Tuning a nanobody against a Flammeovirga arsenate reductase

The target is an arsenate reductase from Flammeovirga, possibly a single domain of the protein. Its site combines strand, helix and loop residues, and the binder is a 126-residue nanobody. All structures and binding outcomes here are computed, not measured.

Target sequence: MSLSITKRPVILYDSSCPKQSKFAKDVNLKIADLREIEVNACPISERLLVGILEKMRVKPSSVLINEKSPWYRCFSDDFNEMNDVVLVRTLVDFPSLLKTPIVILDEQVFVDPKEEYLPVEELAY

Starting nanobody: QVQLQESGGGLVQAGGSLRLSCAASGGTSSIQDMAWFRQAPGKAREFAAGIRLAGSYTDYEDSVKGRFTISRDNAKNTMYLQMNSLKPEDTAVYYCAARTGVVIGNPWREKYFEYWGKGTQVTVSS

Modelled complex:
């Protein structure tokens, strides 16, 4: 069974970072029907995080974890030992631990990508 | 700015082995993924092998699977490609590539890579 992580393209971003806000705006211009999720204002969906983790083939702590989070030192030694249930709960409870921006498009997940790497066909009219 | 330098290319007889190295310098702590691409004469540059530095995930193009092994020495900031059982079809310029972002799904497309070496020639004679 081939599962999409989401039905619409999604960007998760941190609006407290001006570079991420600009990036989200620029991506919105290129991707039709983009759902924007500001991680400080909206609870991150556990289902979305589970979907991301199910596509990964390595421990997520090294690719999904924001080491600049004020909460990082509280958990840093434990990330590689957390099971997925605990990791998802931790990221929901402390969203700044999630590395952002994340773009989800066509069953691919792009963590902290360059805009030009995104697989866009044409800008929406 | 990350700079990549390939070495280890050369001439080898079919069935032989070579080990390619890609030394990374400048800003290297931000690199998340590295890969080898190759370009045979008259052909497009194509993915050969890739490595995600965190977690040591590796992937290979079907025609090299089982013969090539990609690896990384984090202490030396150097990626390697061990190429065994070489065939004339492996003749190409081999390029080292790197990026700072992570792509999950289909991660080894040429356009997803930010930094490139100049390439090293591998020639396999019959």
């Amino acid at each position: 069974m081939s599962l999409s992580i989401t039905k619409r393209p999604v960007i998760l971003y941190d609006s407290s970072c001006p570079k991420q806000s600009k990036f989200a705006k620029d991506v919105n211009l290129k991707i039709a029907d983009l759902r924007e999720i500001e991680v400080n204002a909206c609870p991150i969906s556990e289902r979305l995080l589970v979907g991301i983790l199910e596509k990964m083939r390595v421990k997520p702590s090294s690719v999904l974890i924001n080491e600049k989070s004020p909460w990082y030192r509280c958990f840093s030694d434990d990330f590689n030992e957390m099971n997925d249930v605990v990791l998802v709960r931790t990221l929901v409870d402390f969203p700044s631990l999630l590395k952002t921006p994340i773009v989800i498009l066509d069953e691919q997940v792009f963590v902290d990508p360059k805009e030009e790497y995104l697989p866009v066909e044409e800008l929406a009219y | 700015q990350v700079q990549l330098q390939e070495s280890g290319g050369g001439l080898v007889q079919a069935g032989g082995s070579l080990r390619l190295s890609c030394a990374a310098s400048g800003g290297t702590s931000s690199i998340q993924d590295m890969a080898w691409f190759r370009q045979a004469p008259g052909k497009a540059r194509e993915f050969a092998a890739g490595i995600r530095l965190a977690g040591s995930y590796t992937d290979y193009e079907d025609s090299v699977k089982g013969r090539f092994t990609i690896s990384r020495d984090n202490a030396k900031n150097t990626m390697y490609l061990q190429m065994n059982s070489l065939k004339p079809e492996d003749t190409a310029v081999y390029y080292c590539a790197a990026r700072t972002g992570v792509v999950i799904g289909n991660p080894w497309r040429e356009k997803y890579f930010e930094y490139w070496g100049k390439g090293t020639q591998v020639t396999v004679s019959s």

Numbering is sequential along each chain, without an antibody scheme. At the start, nanobody CDR3 residues V102 and I104 form backbone hydrogen bonds with the target's V111 and V109, while CDR2 meets target R57 and V58. Every mutation is in the nanobody, and each trial is compared with the parent, the best design so far.

What follows from Y57->I and N106->P in the first trial? In CDR2, Y57 rests on target R57 and V58, while in CDR3, N106 makes a backbone hydrogen bond to target Q108. The pair is predicted to be advantageous and becomes the parent. I57 keeps only V58, and P106 just grazes Q108, but nanobody G105 and P107 now bond to Q108 through their backbones. Nanobody K111 gains target P119, while E114 loses target K114. Proline may stiffen the loop in a useful shape, though neither mutation is tested alone.

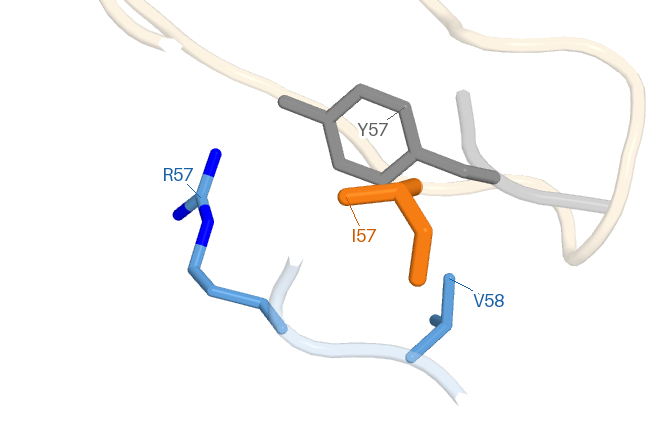
Y57->I beside target R57 and V58, with the old side chain gray, the new one orange and target residues blue. The close-ups each come from a single predicted structure, whose polar contacts are dashed; only those that persist from model to model count as bonds in the text.

How do G105->R and K111->Y fare? G105 has its backbone bond to target Q108, and K111 lies against target P119. The prediction is that they are severely damaging, and the parent stays. No reliable binding arrangement emerges, so contacts cannot explain the loss. Glycine permits backbone angles that arginine resists, which may matter in this turn.

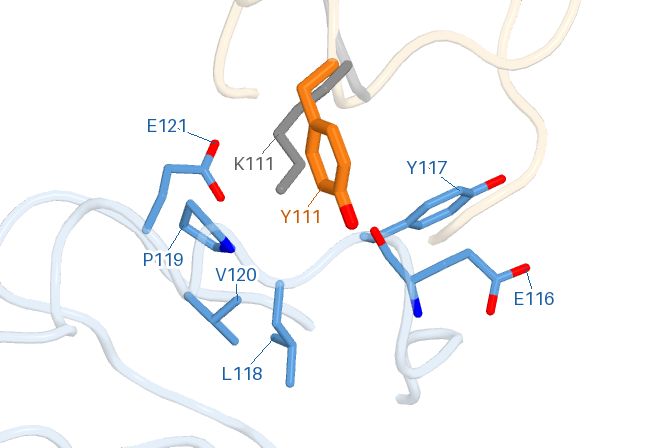
K111->Y near target E116, Y117 and P119, with the variant overlaid on the parent's pose.

What about R52->N, D59->N and Y112->I? The CDR2 residues R52 and D59 only brush target V63 and R57, respectively. In CDR3, Y112 hydrogen-bonds to target Q108 and presses against Q108, F110 and P119. This set is predicted to be highly damaging and is dropped. The nanobody cannot be placed with confidence. Y112 has the most contacts to lose, but any of the three could be responsible.

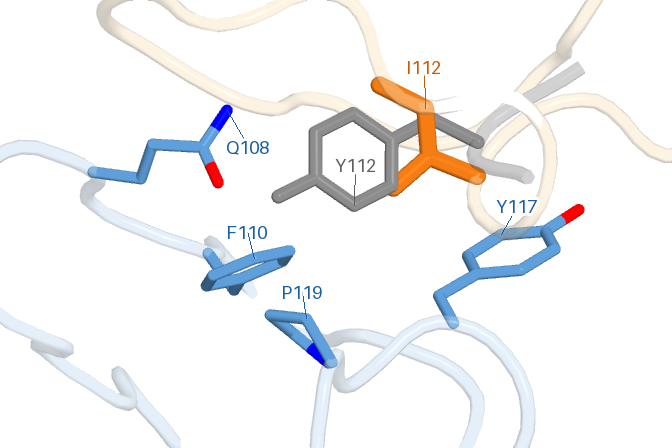
Y112->I among target Q108, F110, Y117 and P119.

What do R52->I and K111->V do? R52 scarcely reaches target V63, and K111 sits on target P119. Predicted to be strongly advantageous, both pass into the new parent. I52 leans on target K59, and nanobody V111 on target E116. K59 also gains a hydrogen bond from nanobody Q32, a salt bridge from D33 and contact with V102, while nanobody I104 loses packing on target V109. Removing arginine may make it easier to approach this positively charged patch, though the credit cannot be divided.

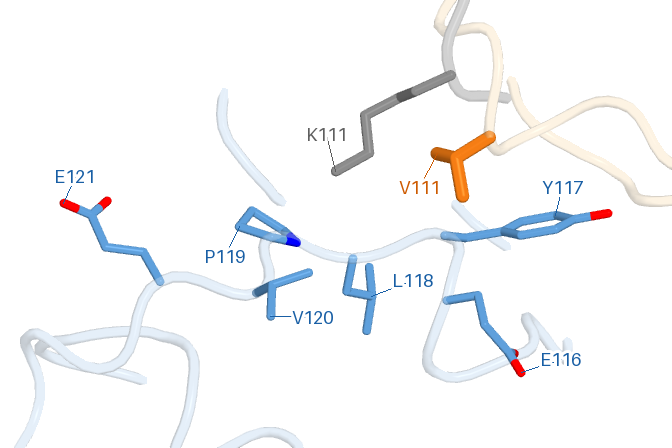
K111->V beside target E116, Y117, L118 and P119.

How does the design respond to V102->Y and G105->V? V102 nestles against target K59, V63 and V111 and pairs its backbone with V111, while G105 bonds to target Q108. The result is predicted to be very damaging, with no dependable pose, so the parent is kept. Tyrosine may overfill the valine's space, and a branched residue may strain the turn at 105.

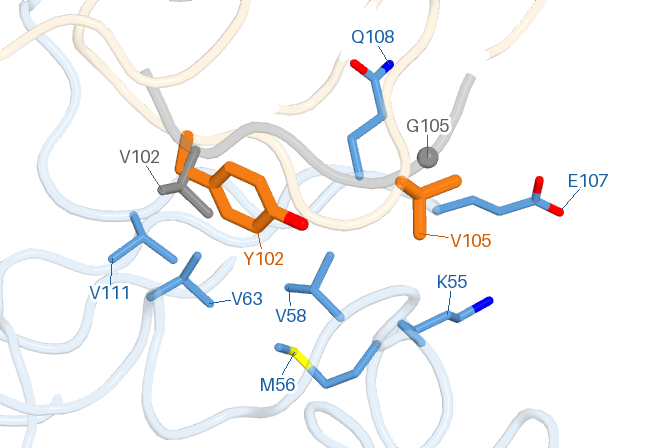
V102->Y and G105->V near target K55, M56, V63, Q108 and V111.

And if G105->V comes with P107->V? Both original residues make backbone bonds to target Q108, and P107 also lies against it. This pair is predicted to be severely damaging and is discarded, with the complex left uncertain. The turn may depend on glycine's freedom and proline's fixed bend, although G105 is never changed alone.

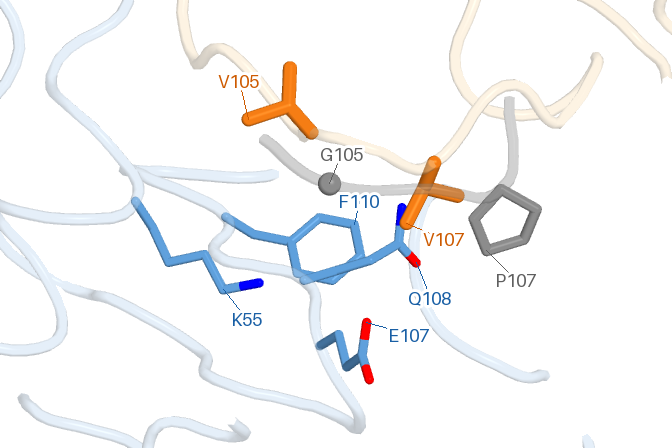
G105->V and P107->V near target K55, E107, Q108 and F110, overlaid on the parent's pose.

Where do G101->D and V102->F lead? G101 skims target Y117, and V102 contacts target K59, V63 and V111. Heavy damage is predicted, and the parent remains. Without a credible pose the cause is unclear, but a ring at 102 may again be too bulky, and aspartate adds a charge where there was no side chain.

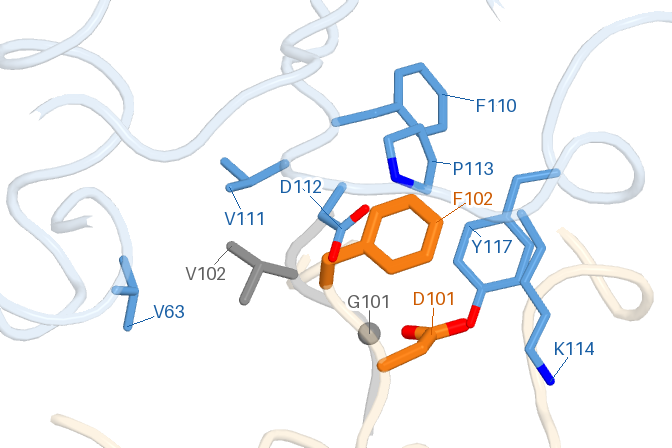
G101->D and V102->F near target V63, V111, D112 and Y117, overlaid on the parent's pose.

What comes of I52->W and P107->A? I52 touches target K59, while P107 both packs against and bonds to target Q108. The mutations are predicted to be highly damaging and are not kept. No convincing arrangement is found. Tryptophan could crowd the target's loop, or alanine could loosen CDR3.

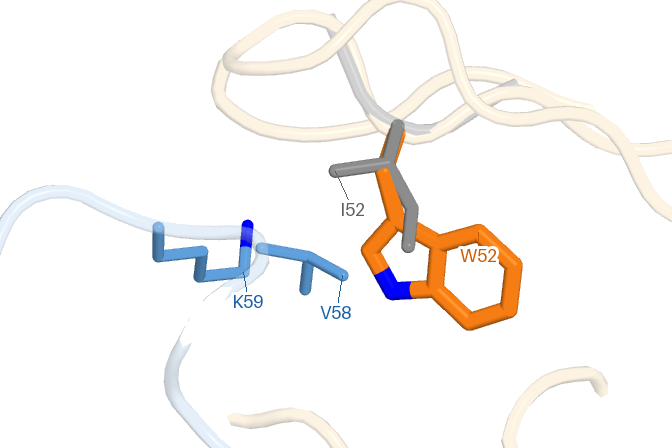
I52->W beside target V58 and K59, overlaid on the parent's pose.

What is the effect of P106->L and V111->I? P106 has only glancing contact with target Q108, and nanobody V111 rests on target E116. Together they are predicted to be very damaging, leaving the parent unchanged and the variant's pose unresolved. Since valine to isoleucine is a small step, suspicion falls on the lost proline, which may shape the loop despite touching little.

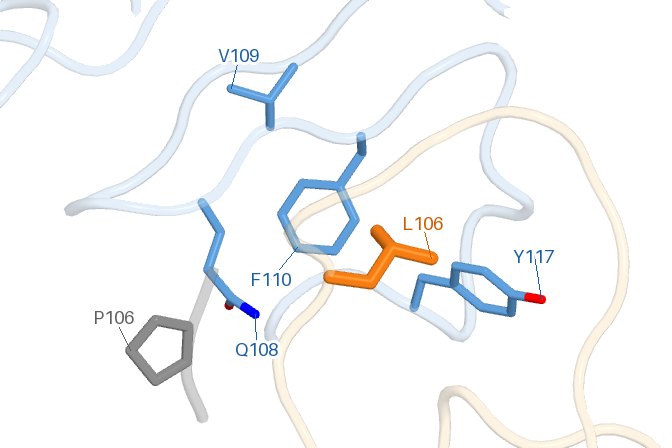
P106->L near target Q108, V109, F110 and Y117, overlaid on the parent's pose.

How do G101->N, P106->I and Y112->L perform together? G101 and P106 lightly touch target Y117 and Q108, respectively. Y112 hydrogen-bonds to both and packs against them and F110. The trio is predicted to be severely damaging and is set aside. With no trustworthy pose, altered loop shape and lost aromatic packing cannot be told apart.

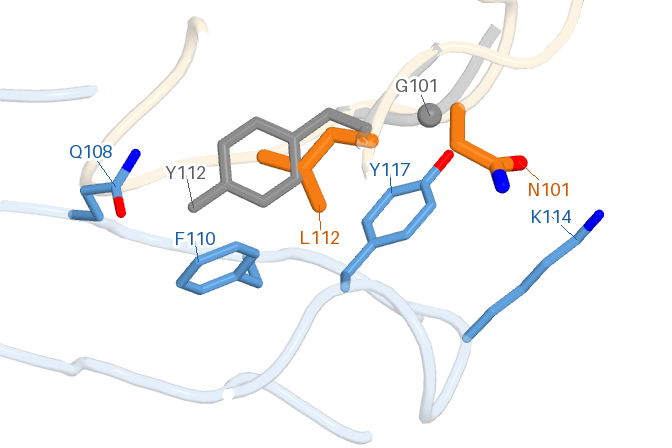
G101->N and Y112->L near target Q108, F110, K114 and Y117, overlaid on the parent's pose.

What happens with I104->D and V111->Y? I104 sits among target K55, M56, V58 and K59 and pairs its backbone with V109, while nanobody V111 meets target E116. The outcome is predicted to be highly damaging, so the parent stands. No firm placement results. Despite the nearby lysines, aspartate probably suits this spot poorly, because methionine, valine and the lysine stems offer a greasy surface. Tyrosine at 111 may also contribute.

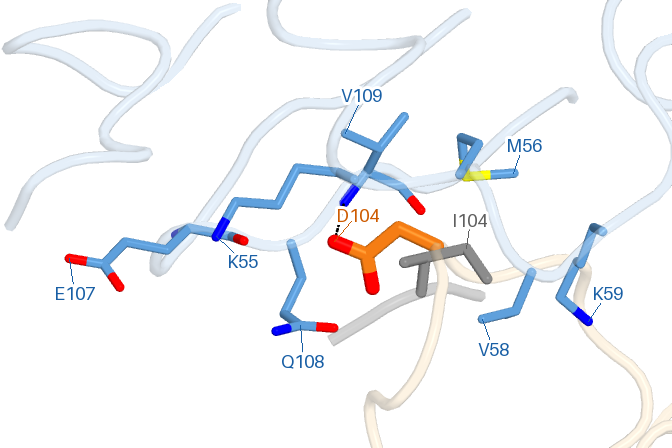
I104->D among target K55, M56, V58, K59 and V109.

What do I57->Y, V111->K and Y112->A bring? The first two restore starting residues, replacing I57 on target V58 and nanobody V111 on target E116. Y112 lies against target Q108, F110 and Y117, with bonds to Q108 and Y117. The combination is predicted to be advantageous and becomes the parent. Y57 regains target R57, K111 only skirts the target's E116 to V120 stretch, and A112 contacts Y117. Nanobody R99 now meets target Y117, I104 regains V109, and P106 bonds to Q108, although Q32, D33 and V102 lose target K59. The tyrosine at 112 is thus dispensable here. Alanine may let CDR3 settle in a way that isoleucine and leucine would not, but the mutations are not separated.

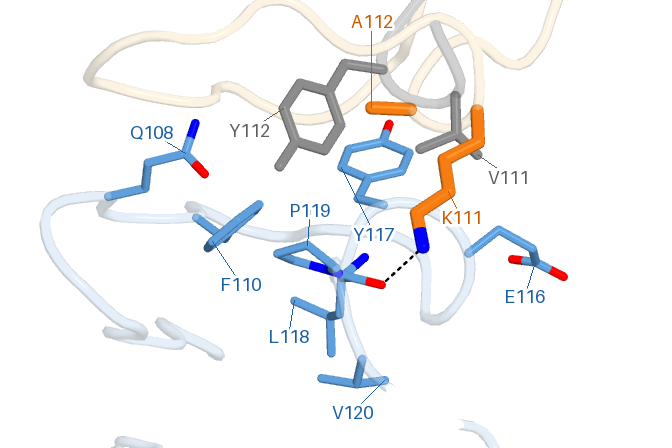
Y112->A and V111->K near target Q108, F110, E116, Y117 and P119.

How do A54->T, V103->W and R109->H turn out? A54 in CDR2 brushes target V58, S62 and V63. In CDR3, V103 lies on target F110 and Y117, and R109 bonds to target Q108 and rests on P119. They are predicted to be very damaging, with no settled pose, and none is retained. Tryptophan may be too large beside the target's two rings, and histidine lacks arginine's reach.

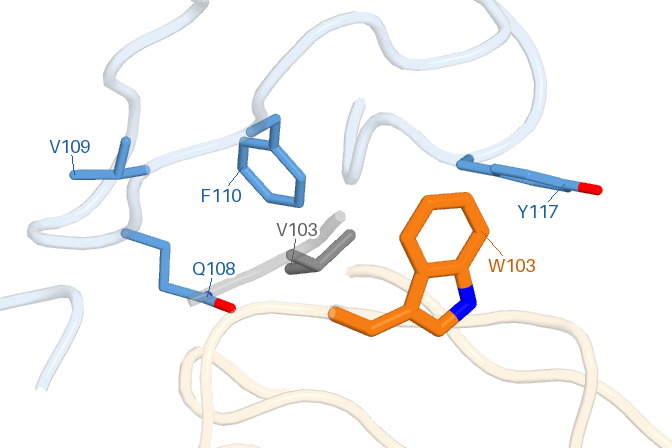
V103->W near target Q108, V109, F110 and Y117.

What results from R99->H and I104->L? R99 leans on target Y117, and I104 packs against target K55, M56 and V109 while pairing with V109's backbone. Severe damage is predicted, and the parent is unchanged. The nanobody takes a different pose, with H99 making no lasting contact and L104 moving to target V63 and V111. Isoleucine's branching favors strand geometry, so side-chain shape may matter as well as greasiness, though losing R99 could also drive the shift.

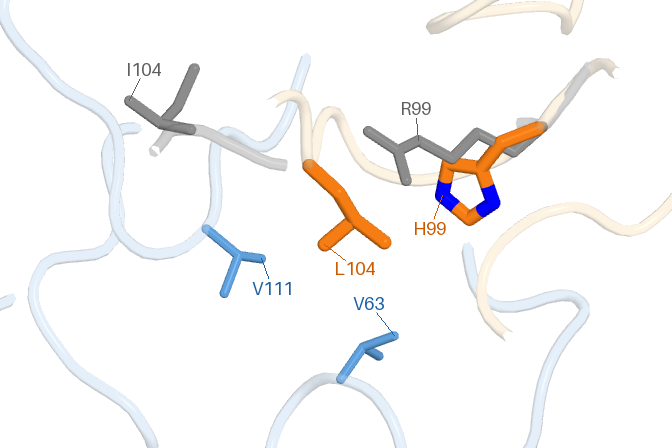
I104->L and R99->H with target V63 and V111, the old binder overlaid on the new pose.

What about V102->L and P107->K? V102 touches target V63 and pairs with target V111, and P107 makes a backbone bond to target Q108. These are predicted to be highly damaging and are left behind. L102 keeps the pairing and adds packing on target V111. K107 keeps its bond and, along with nanobody R109, forms a salt bridge to target D106. However, G105 and P106 lose their bonds to Q108, suggesting that the new charge pairs cannot make up for a disturbed turn.

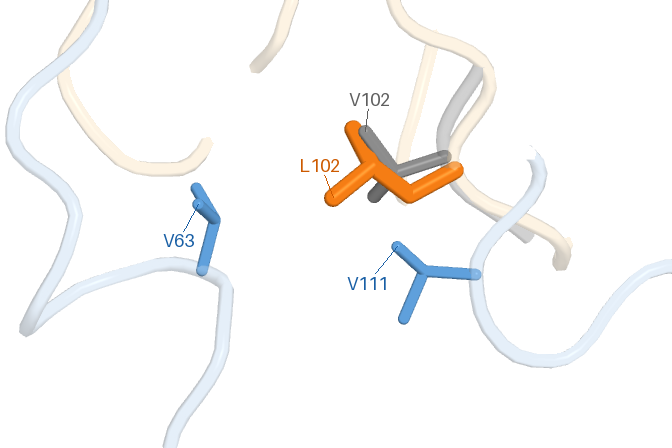
V102->L beside target V63 and V111.

How do A54->S and Y57->R compare with the parent? A54 barely reaches target V58, S62 and V63, while Y57 covers target R57 and V58. The pair is predicted to be damaging, and the parent stays. S54 bonds to the backbone of target V58 and touches P60, while the nanobody's new arginine keeps only V58. Nanobody Q32, D33 and I52 engage target K59, but R99, T100 and G101 lose target Y117. The gains near CDR2 seem to cost CDR3 its grip, and the added positive charge may sit poorly near target R57.

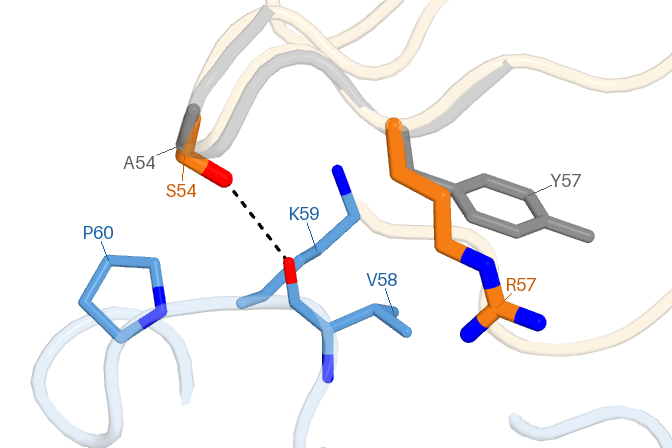
A54->S and Y57->R near target V58, K59 and P60, the old binder overlaid on the new pose.

What do P106->I and A112->Y produce? P106 has a backbone bond to target Q108, and A112 touches target Y117. The change is predicted to be severely damaging and is not adopted. No reliable pose is obtained. Earlier parents accommodate Y112, so losing P106 is the likelier cause, consistent with the other trials that replace it.

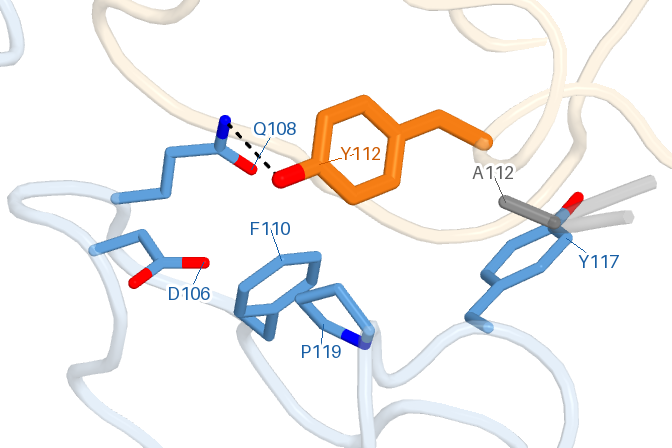
A112->Y near target D106, Q108, F110, Y117 and P119.

The best design overall comes from the trial of I57->Y, V111->K and Y112->A. It differs from the start by R52->I, N106->P and Y112->A, which together are predicted to be strongly advantageous, and its interface is modelled with confidence.

Final nanobody: QVQLQESGGGLVQAGGSLRLSCAASGGTSSIQDMAWFRQAPGKAREFAAGIILAGSYTDYEDSVKGRFTISRDNAKNTMYLQMNSLKPEDTAVYYCAARTGVVIGPPWREKAFEYWGKGTQVTVSS

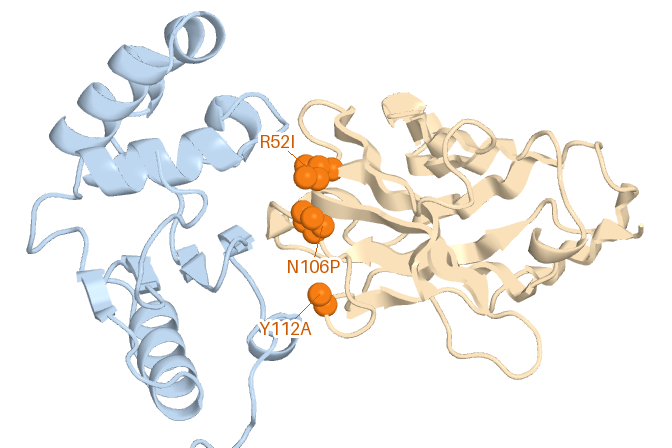
The whole final complex, with the target pale blue, the binder pale orange and side chains that differ from the start as orange spheres.

The predictions favor a CDR3 that lies along the target's strand, with V102 and I104 pairing their backbones with target V111 and V109. They favor compact, branched, nonpolar side chains there: V102 against target V63, V103 against F110 and Y117, and I104 against K55, M56 and V109. Target Q108 takes backbone bonds from the G105, P106, P107 turn and a further bond from nanobody R109. Target Y117 gathers the backbones of nanobody T100 and G101 and contacts from R99, a small A112 and E114. In CDR2, nonpolar I52 and aromatic Y57 suit the patch around target V58.

Because every trial combines mutations, the cautions for individual positions are inferences. The predictions disfavor larger side chains at 101 to 103, aspartate or leucine at 104, and replacing the turn's glycine or prolines. They also weigh against gaining salt bridges to target K59 or D106 at the expense of backbone bonds to Y117 or Q108.